# Nanobody variants against a phage head-tail connector protein

The target is the phage gp6-like head-tail connector protein from Bacillales.

Target sequence: MKPEEVPVEMLEDFKARMRIFHKTEDKNLRRLLSSSYAAVQSTCGKFDIKNNIEGEELVFERARYAYYDSVEFFEPNFVRRLHAFGMSLVVLEDETV

Starting nanobody, numbered sequentially along the chain: QVQLVESGGGLVQAGGSLRLSCAASGFTGPIIAVHWYRQAPGKEREWVAAIIIRKGTTHYADSVKGRFTISRDNAKNTVYLQMNSLKPEDTAVYYCNVITLPPGQGFEDYWGQGTQVTVSS

This is the structural model for those sequences.
């Protein structure tokens, strides 16, 4: 997903989570959401963010860490959730095969 | 124990300057960011400025850009808001909001009690 393809609803949901009340950083926030989606998929496996509540939560939390220039703390703080989410994607794939 | 103390507010004539301070102590994790907000009577709280501590990156609301400067004193663990060319519409209680990232706990935020800034015309 390219930054310009980030849905308005996704950006606004993220801004509400962050308590960001202005529009001056919207281009940067779209970039952080795009890169975070790519990163969570790289770690856990591919998924559709619209259909995956836990996947979206992980993307938003990574984007928060990146916004505060703290991304190196994301994986250590979320190791169990990332592992569990990755395993959940494998189980669903096996069931469809 | 966590303490946030804003200071430097007061009464100033339009066109004047004030320097607000946010002194932070007692945090169990690193301070990641400091935001300044303001709230005028009868209005909603308004974001003013932010500093992201690790890069020193700063951001400003359009209404204050070019007039306000946020900075940090590493030695004193204090963040400043230099307010120049003050206008009566800048009159508000100013709050600092400190974001921390304690090990293994995720982000936490803290608010000071506020400092009054009054700009007379």
């Amino acid at each position: 997903m390219k930054p310009e393809e980030v849905p308005v609803e996704m950006l606004e949901d993220f801004k509400a989570r962050m308590r960001i009340f202005h529009k001056t950083e919207d281009k940067n926030l779209r970039r952080l959401l795009s890169s975070s989606y790519a990163a969570v998929q790289s770690t856990c496996g591919k998924f559709d963010i619209k259909n995956n509540i836990e996947g979206e939560e992980l993307v938003f939390e990574r984007a928060r860490y990146a916004y505060y220039d703290s991304v190196e703390f994301f994986e250590p703080n979320f190791v169990r959730r990332l592992h569990a989410f990755g395993m959940s994607l494998v189980v669903l794939e096996d069931e469809t095969v | 124990q966590v303490q946030l103390v804003e200071s430097g507010g007061g009464l100033v004539q339009a066109g004047g300057s004030l320097r607000l301070s946010c002194a932070a102590s007692g945090f169990t994790g690193p301070i990641i960011a400091v935001h300044w907000y303001r709230q005028a009577p009868g209005k909603e709280r308004e974001w003013v400025a932010a500093i992201i501590i690790r890069k020193g990156t700063t951001h400003y609301a359009d209404s204050v850009k070019g007039r306000f400067t946020i900075s940090r004193d590493n030695a004193k663990n204090t963040v400043y808001l230099q307010m120049n060319s003050l206008k009566p519409e800048d009159t508000a209680v100013y709050y600092c909001n400190v974001i921390t990232l304690p090990p293994g706990q995720g982000f936490e935020d803290y608010w000071g009690q506020g400092t009054q800034v009054t700009v007379s015309s």

However plausible they look, all structures and binding effects here are computed predictions, not measurements.

## CDR contacts around target Y68 and D69

The first variant applies R54S+I99W+F107Y to the starting nanobody, the initial parent, and predicted affinity decreases sharply. In the parent, binder R54 in CDR2 forms a salt bridge with target E72 and a hydrogen bond to the backbone of target D69. In CDR3, I99 rests on target Y68, and F107 lies against target R64, Y65 and Y68. The variant has no reliably modelled pose. Serine probably cannot replace the long, charged arginine, and tryptophan may crowd target Y68, but the edits cannot be judged separately.

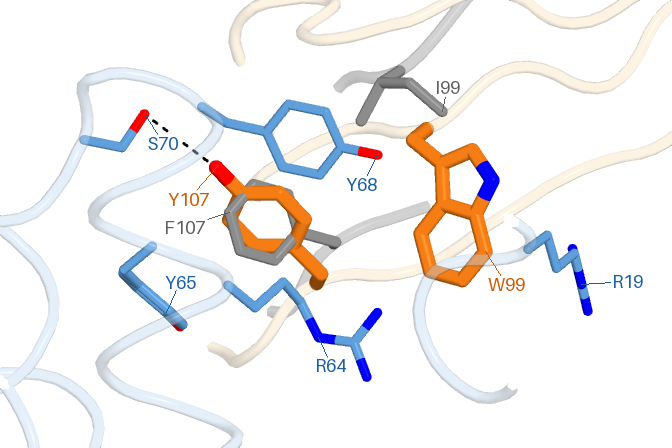
Binder edits F107Y and I99W near target R19, R64, Y65 and Y68, with old side chains in gray, new ones in orange and target residues in blue. In every panel, a dashed line is a polar contact in that particular model; the discussion ignores those that don't recur across predictions.

H35R+R54Y also brings a large decrease in predicted affinity. Binder H35 in CDR1 only grazes target Y68 in the parent, and the new contacts are unknown because the variant cannot be placed with confidence. Tyrosine at position 54 lacks the charge to pair with target E72, although a long arginine at position 35 could be disruptive too.

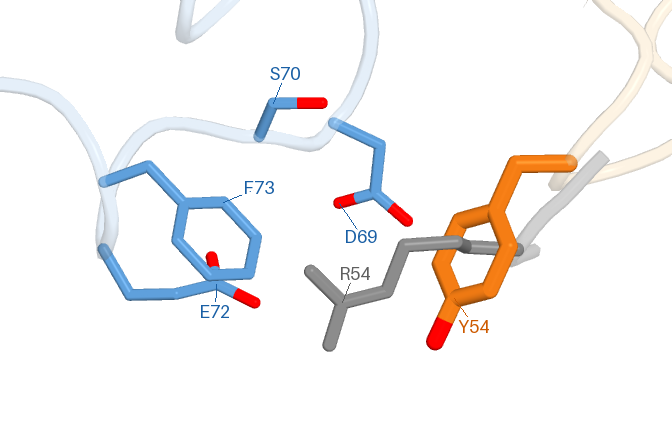
Binder edit R54Y with target D69, S70, E72 and F73.

With K55H+I99R, predicted affinity decreases steeply. The parent sets K55 of CDR2 against target D69 and I99 against target Y68, whereas the variant yields no dependable complex. One possible cost is the exchange of a hydrophobic side chain beside the tyrosine ring for a charged one that is hard to bury.

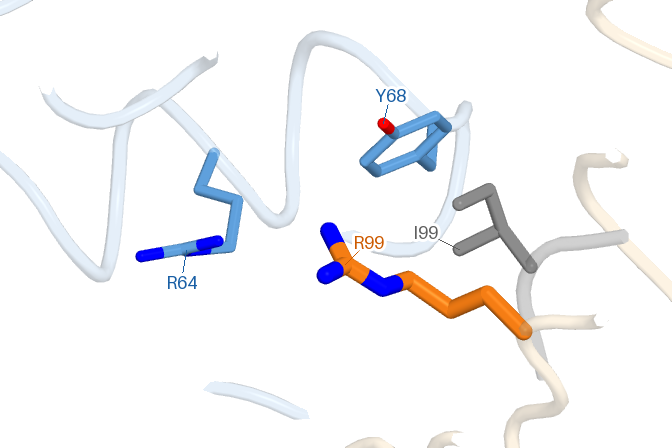
Binder edit I99R beside target R64 and Y68.

K55R alone leaves predicted affinity essentially unchanged. The lysine simply lies against target D69, while the arginine forms a salt bridge with it. Ion pairs must compete with water, which may explain why this one adds so little. The starting design remains the parent.

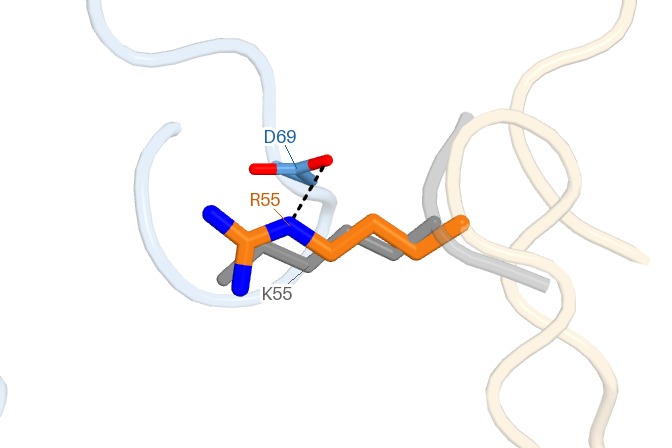
Binder edit K55R and target D69.

Predicted affinity increases with I32V+K55R+P102S, which becomes the parent. In CDR1, the smaller V32 keeps the contact that isoleucine makes with target Y68. Binder R55 shifts from target D69 to form a salt bridge with target E25, and it also lies along target Y67 and hydrogen bonds to its backbone. In CDR3, S102 brushes target N77 where proline has no stable contact, and the backbone of nearby G104 gains a hydrogen bond to the same asparagine. Since K55R is neutral alone, the other edits or the combination probably matter, perhaps because removing the proline lets CDR3 settle closer.

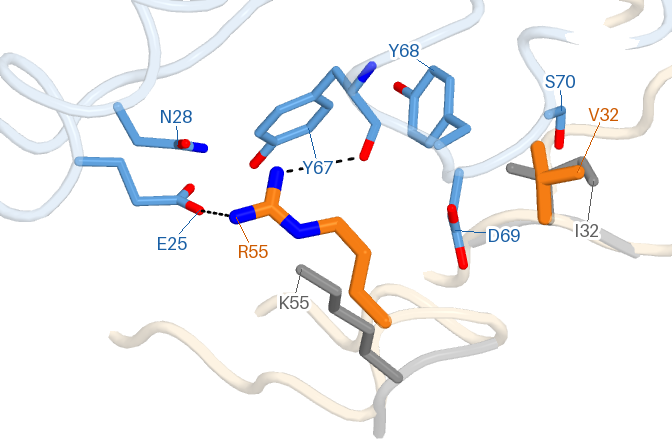
Binder edits K55R and I32V, with the old binder laid onto the new pose, near target E25, Y67, Y68 and D69.

On this parent, A33G+F107M decreases predicted affinity. Binder A33 in CDR1 sits against target Y68, which glycine hardly reaches. Methionine at position 107 still meets target R64 and Y68 but loses target Y65. Both edits thin the packing around the two tyrosines, and a new hydrogen bond from binder H35 to target Y68 apparently does not compensate.

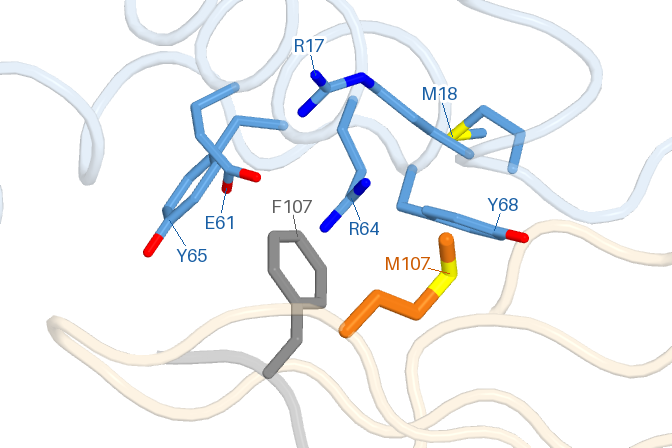
Binder edit F107M among target M18, E61, R64, Y65 and Y68.

For R55K+E108Q, predicted affinity holds about level, and the parent is retained. Lysine keeps both contacts with target Y67 but gives up the salt bridge to target E25. Binder position 108 makes no lasting contact as either residue, and the backbone hydrogen bond to target N77 passes from binder G104 to P103. Again, a salt bridge from position 55 seems to count for little.

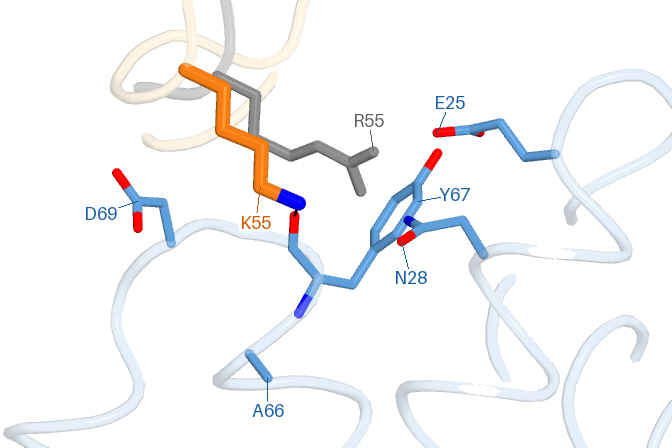
Binder edit R55K with target E25, A66, Y67 and D69.

## The patch around target F73 and its neighbors

The single edit P103I increases predicted affinity and is carried forward. Proline at this CDR3 position only skims target N77, whereas isoleucine packs against target F73 and P76. The backbone of binder S102 also gains a hydrogen bond to target N77. The branched aliphatic side chain suits the two nonpolar rings, and freeing the backbone from proline may help the loop align its hydrogen bonds.

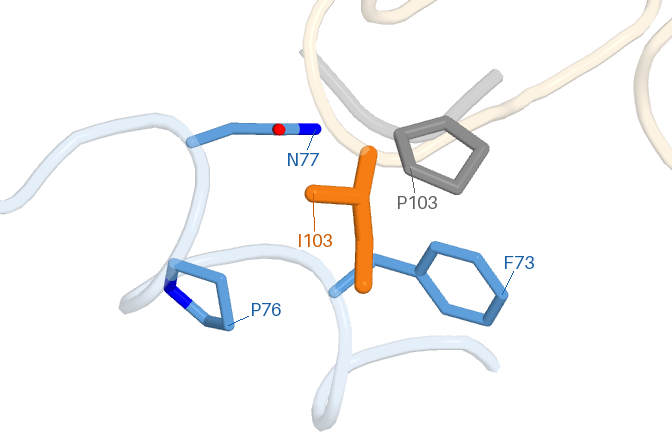
Binder edit P103I facing target F73, P76 and N77.

R54H+I99K+L101F produces a large decrease in predicted affinity. Histidine still hydrogen bonds to target D69 but loses the arginine's salt bridge to target E72 and its hydrogen bond to target S70. Binder K99 presses on target Y68, which I99 only grazes in this parent, and F101 adds target S70 to the leucine's contacts with target Y65 and F73. Further along CDR3, both backbone hydrogen bonds to target N77 disappear, as does the contact of I103 with target P76. The larger side chains may gain local contact by displacing the loop.

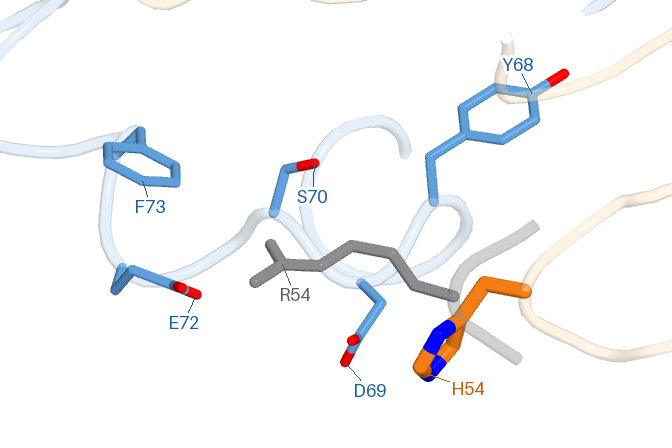
Binder edit R54H near target D69, S70, E72 and F73.

With the CDR1 pair P30I+V34M, predicted affinity increases, making this variant the parent. Isoleucine lies against target F73, which proline scarcely reaches, so that ring now meets binder I30, L101 and I103. Position 34 has no persistent target contact before or after. The added nonpolar packing is the simpler explanation, though an indirect contribution from M34 cannot be excluded.

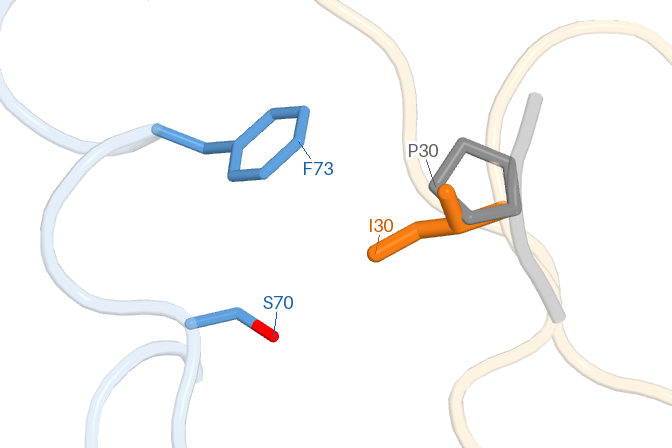
Binder edit P30I beside target S70 and F73.

## The aromatic center and its rim

Predicted affinity decreases for R55I+L101N+F107W. Binder R55 has only glancing contacts in this parent, and isoleucine settles on target D69. Binder N101 keeps the leucine's partners and adds hydrogen bonds to target Y65 and N77, while W107 keeps the phenylalanine's partners and adds one to target E61. Binder R54, however, loses its bond to target S70. The new hydrogen bonds may not repay the cost of stripping water from polar groups, particularly where leucine offers a nonpolar surface to two aromatic rings.

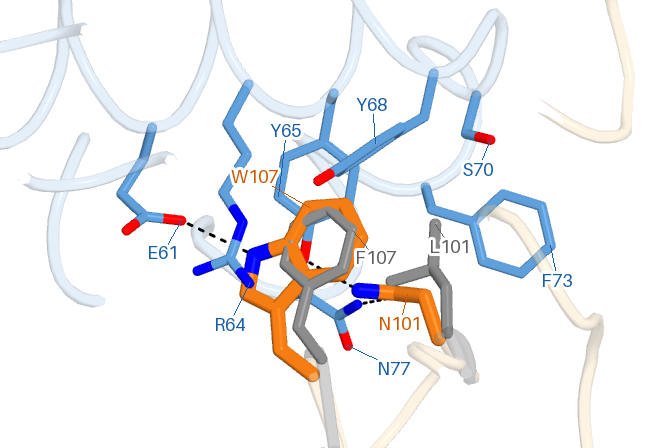
Binder edits F107W and L101N with target E61, R64, Y65, Y68, F73 and N77.

V32W+S102N decreases predicted affinity sharply. In the parent, V32 packs against target Y68 and S102 bonds to target N77 through its backbone, but no trustworthy pose emerges for the variant. Isoleucine and valine both fit at position 32, so the much larger indole may exceed the available space. The effect of S102N is not isolated.

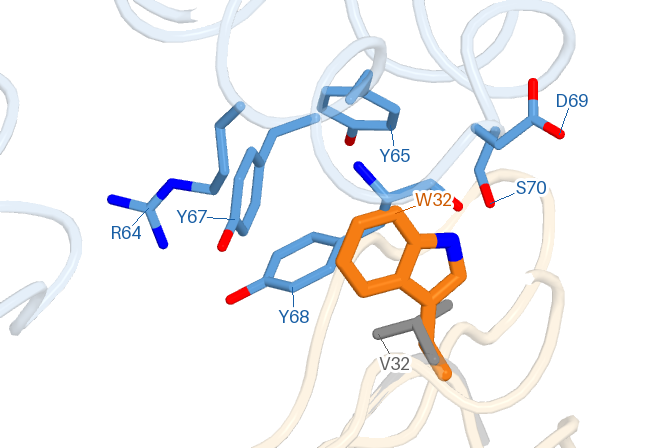
Binder edit V32W, with the variant laid onto the earlier design's pose, near target Y65, Y67, Y68 and D69.

A decrease in predicted affinity follows the CDR3 edits I99F+D109N. Phenylalanine makes fuller contact with target Y68 than isoleucine does. Binder D109, however, forms a salt bridge with target R19, and the neutral asparagine holds no stable contact at all. The lost charge pair plausibly outweighs the extra packing, although the ring at position 99 could carry its own cost.

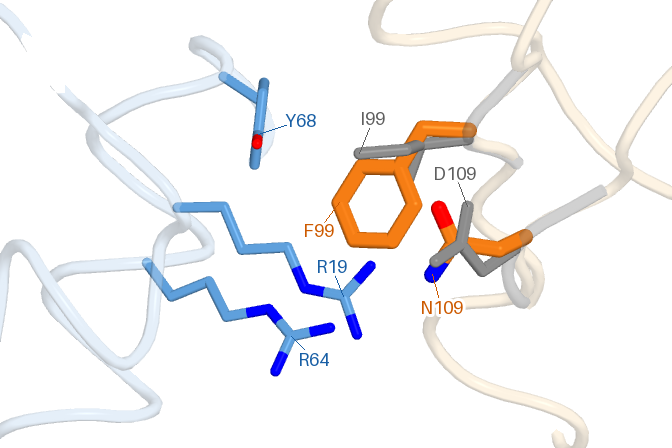
Binder edits I99F and D109N with target R19, R64 and Y68.

When R55W+I103T is introduced, predicted affinity decreases. Tryptophan engages more than the loosely placed arginine, resting on target D69 and hydrogen bonding to the backbone of target Y67. Threonine gives up the isoleucine's packing on target F73 and P76 and only brushes target F73 and N77. Given the result for P103I alone, the smaller, more polar residue at position 103 is the likelier cause.

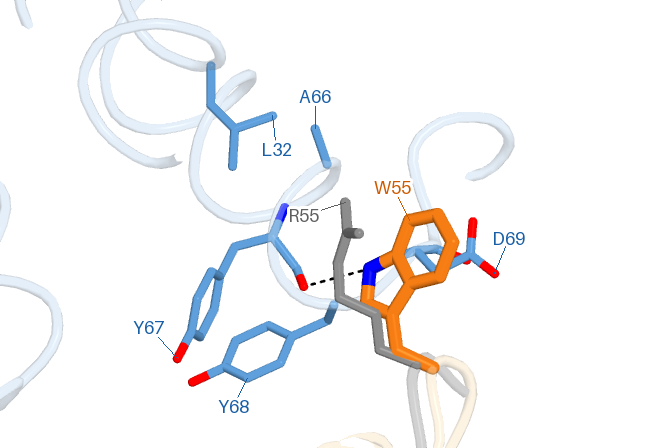
Binder edit R55W near target L32, A66, Y67, Y68 and D69.

For S102K+F107W, the decrease in predicted affinity is large. Lysine preserves the backbone hydrogen bond to target N77, and tryptophan again adds a bond to target E61 while keeping target R64, Y65 and Y68. Binder I103 loses target P76, which suggests a shift in CDR3, but these modest contact changes do not explain the size of the effect.

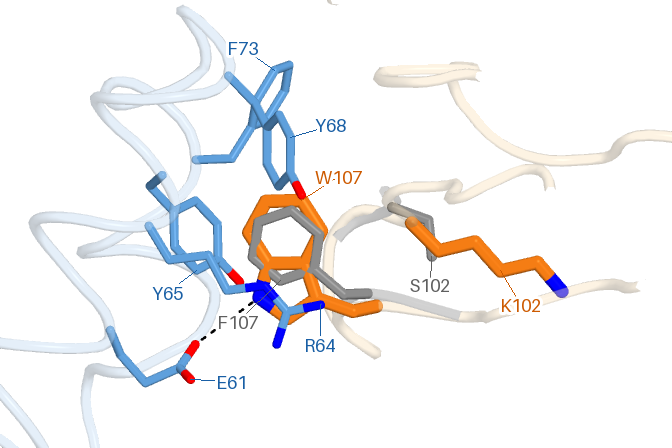
Binder edits F107W and S102K with target E61, R64, Y65, Y68 and F73.

In CDR2, I52W+R54E decreases predicted affinity steeply. Tryptophan contacts target Y67 and Y68 just as isoleucine does, but glutamate keeps none of the arginine's interactions with target D69, S70 and E72. Binder R55 picks up a salt bridge to target D69, while I30 parts from target F73 and I103 from target P76. Repulsion between binder E54 and the two acidic target residues is a reasonable inference, possibly compounded by the bulk of W52.

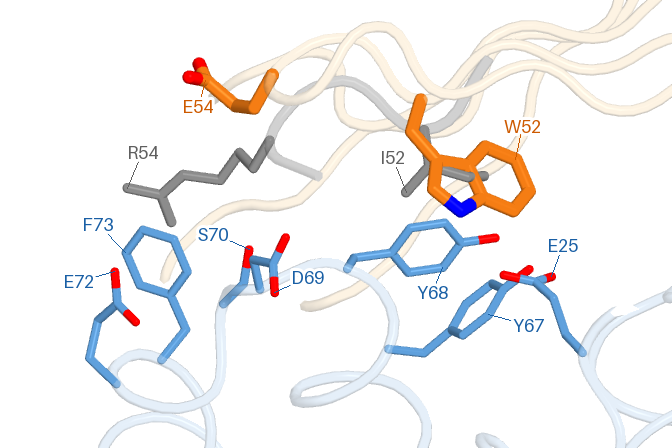
Binder edits I52W and R54E among target Y67, Y68, D69, S70 and E72.

With I30W alone, predicted affinity decreases. Tryptophan still lies against target F73, but binder R54 loses its hydrogen bond to target S70, and I103 no longer meets target P76. The large ring appears to keep its own contact at the expense of the neighboring loops.

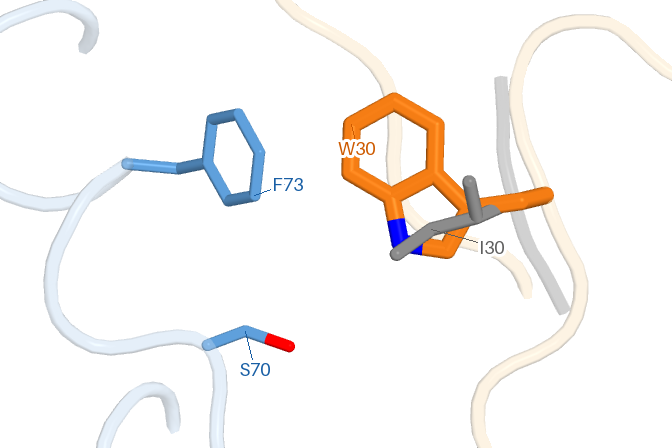
Binder edit I30W beside target S70 and F73.

## The interface as a whole

The best design overall is the parent established by P30I+V34M. It carries P30I+I32V+V34M+K55R+P102S+P103I and shows a large increase in predicted affinity over the starting nanobody, with a confidently modelled interface.

Final sequence: QVQLVESGGGLVQAGGSLRLSCAASGFTGIIVAMHWYRQAPGKEREWVAAIIIRRGTTHYADSVKGRFTISRDNAKNTVYLQMNSLKPEDTAVYYCNVITLSIGQGFEDYWGQGTQVTVSS

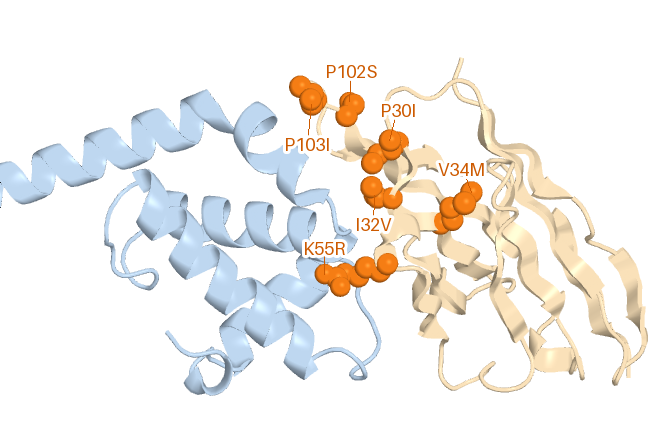
The whole final complex, with the target in pale blue, the binder in pale orange and the side chains that differ from the start as orange spheres.

The predictions favor a binder that covers the target's aromatic residues with nonpolar side chains of moderate size. Binder V32, A33, I52 and F107 surround target Y68, while L101 spans target Y65 and F73. Isoleucines at binder positions 30 and 103 extend the cover on target F73, with I103 also reaching target P76 and having the clearest individual support. In the framework, binder Y37 and W47 pack against target F21, though neither position is varied.

Around this center, the favored polar contacts are binder R54 with target D69, S70 and E72, binder D109 with target R19, and the backbone of binder S102 and G104 with target N77. Every variant that replaces R54 shows a large decrease in predicted affinity, although each also carries other edits. Binder H59, never edited, hydrogen bonds to target E25, and position 55 accepts lysine or arginine about equally.

The predictions argue against tryptophan at binder position 30. Less directly, because the edits come in combination, they disfavor tryptophan at 32, 52 and 107, larger or charged residues at 99, polar residues at 101 and 103, reduced packing at 33 and 107, and loss of the charges at 54 and 109. They favor filling an open nonpolar patch while preserving the surrounding contacts over adding a hydrogen bond or a bulky ring at those contacts' expense.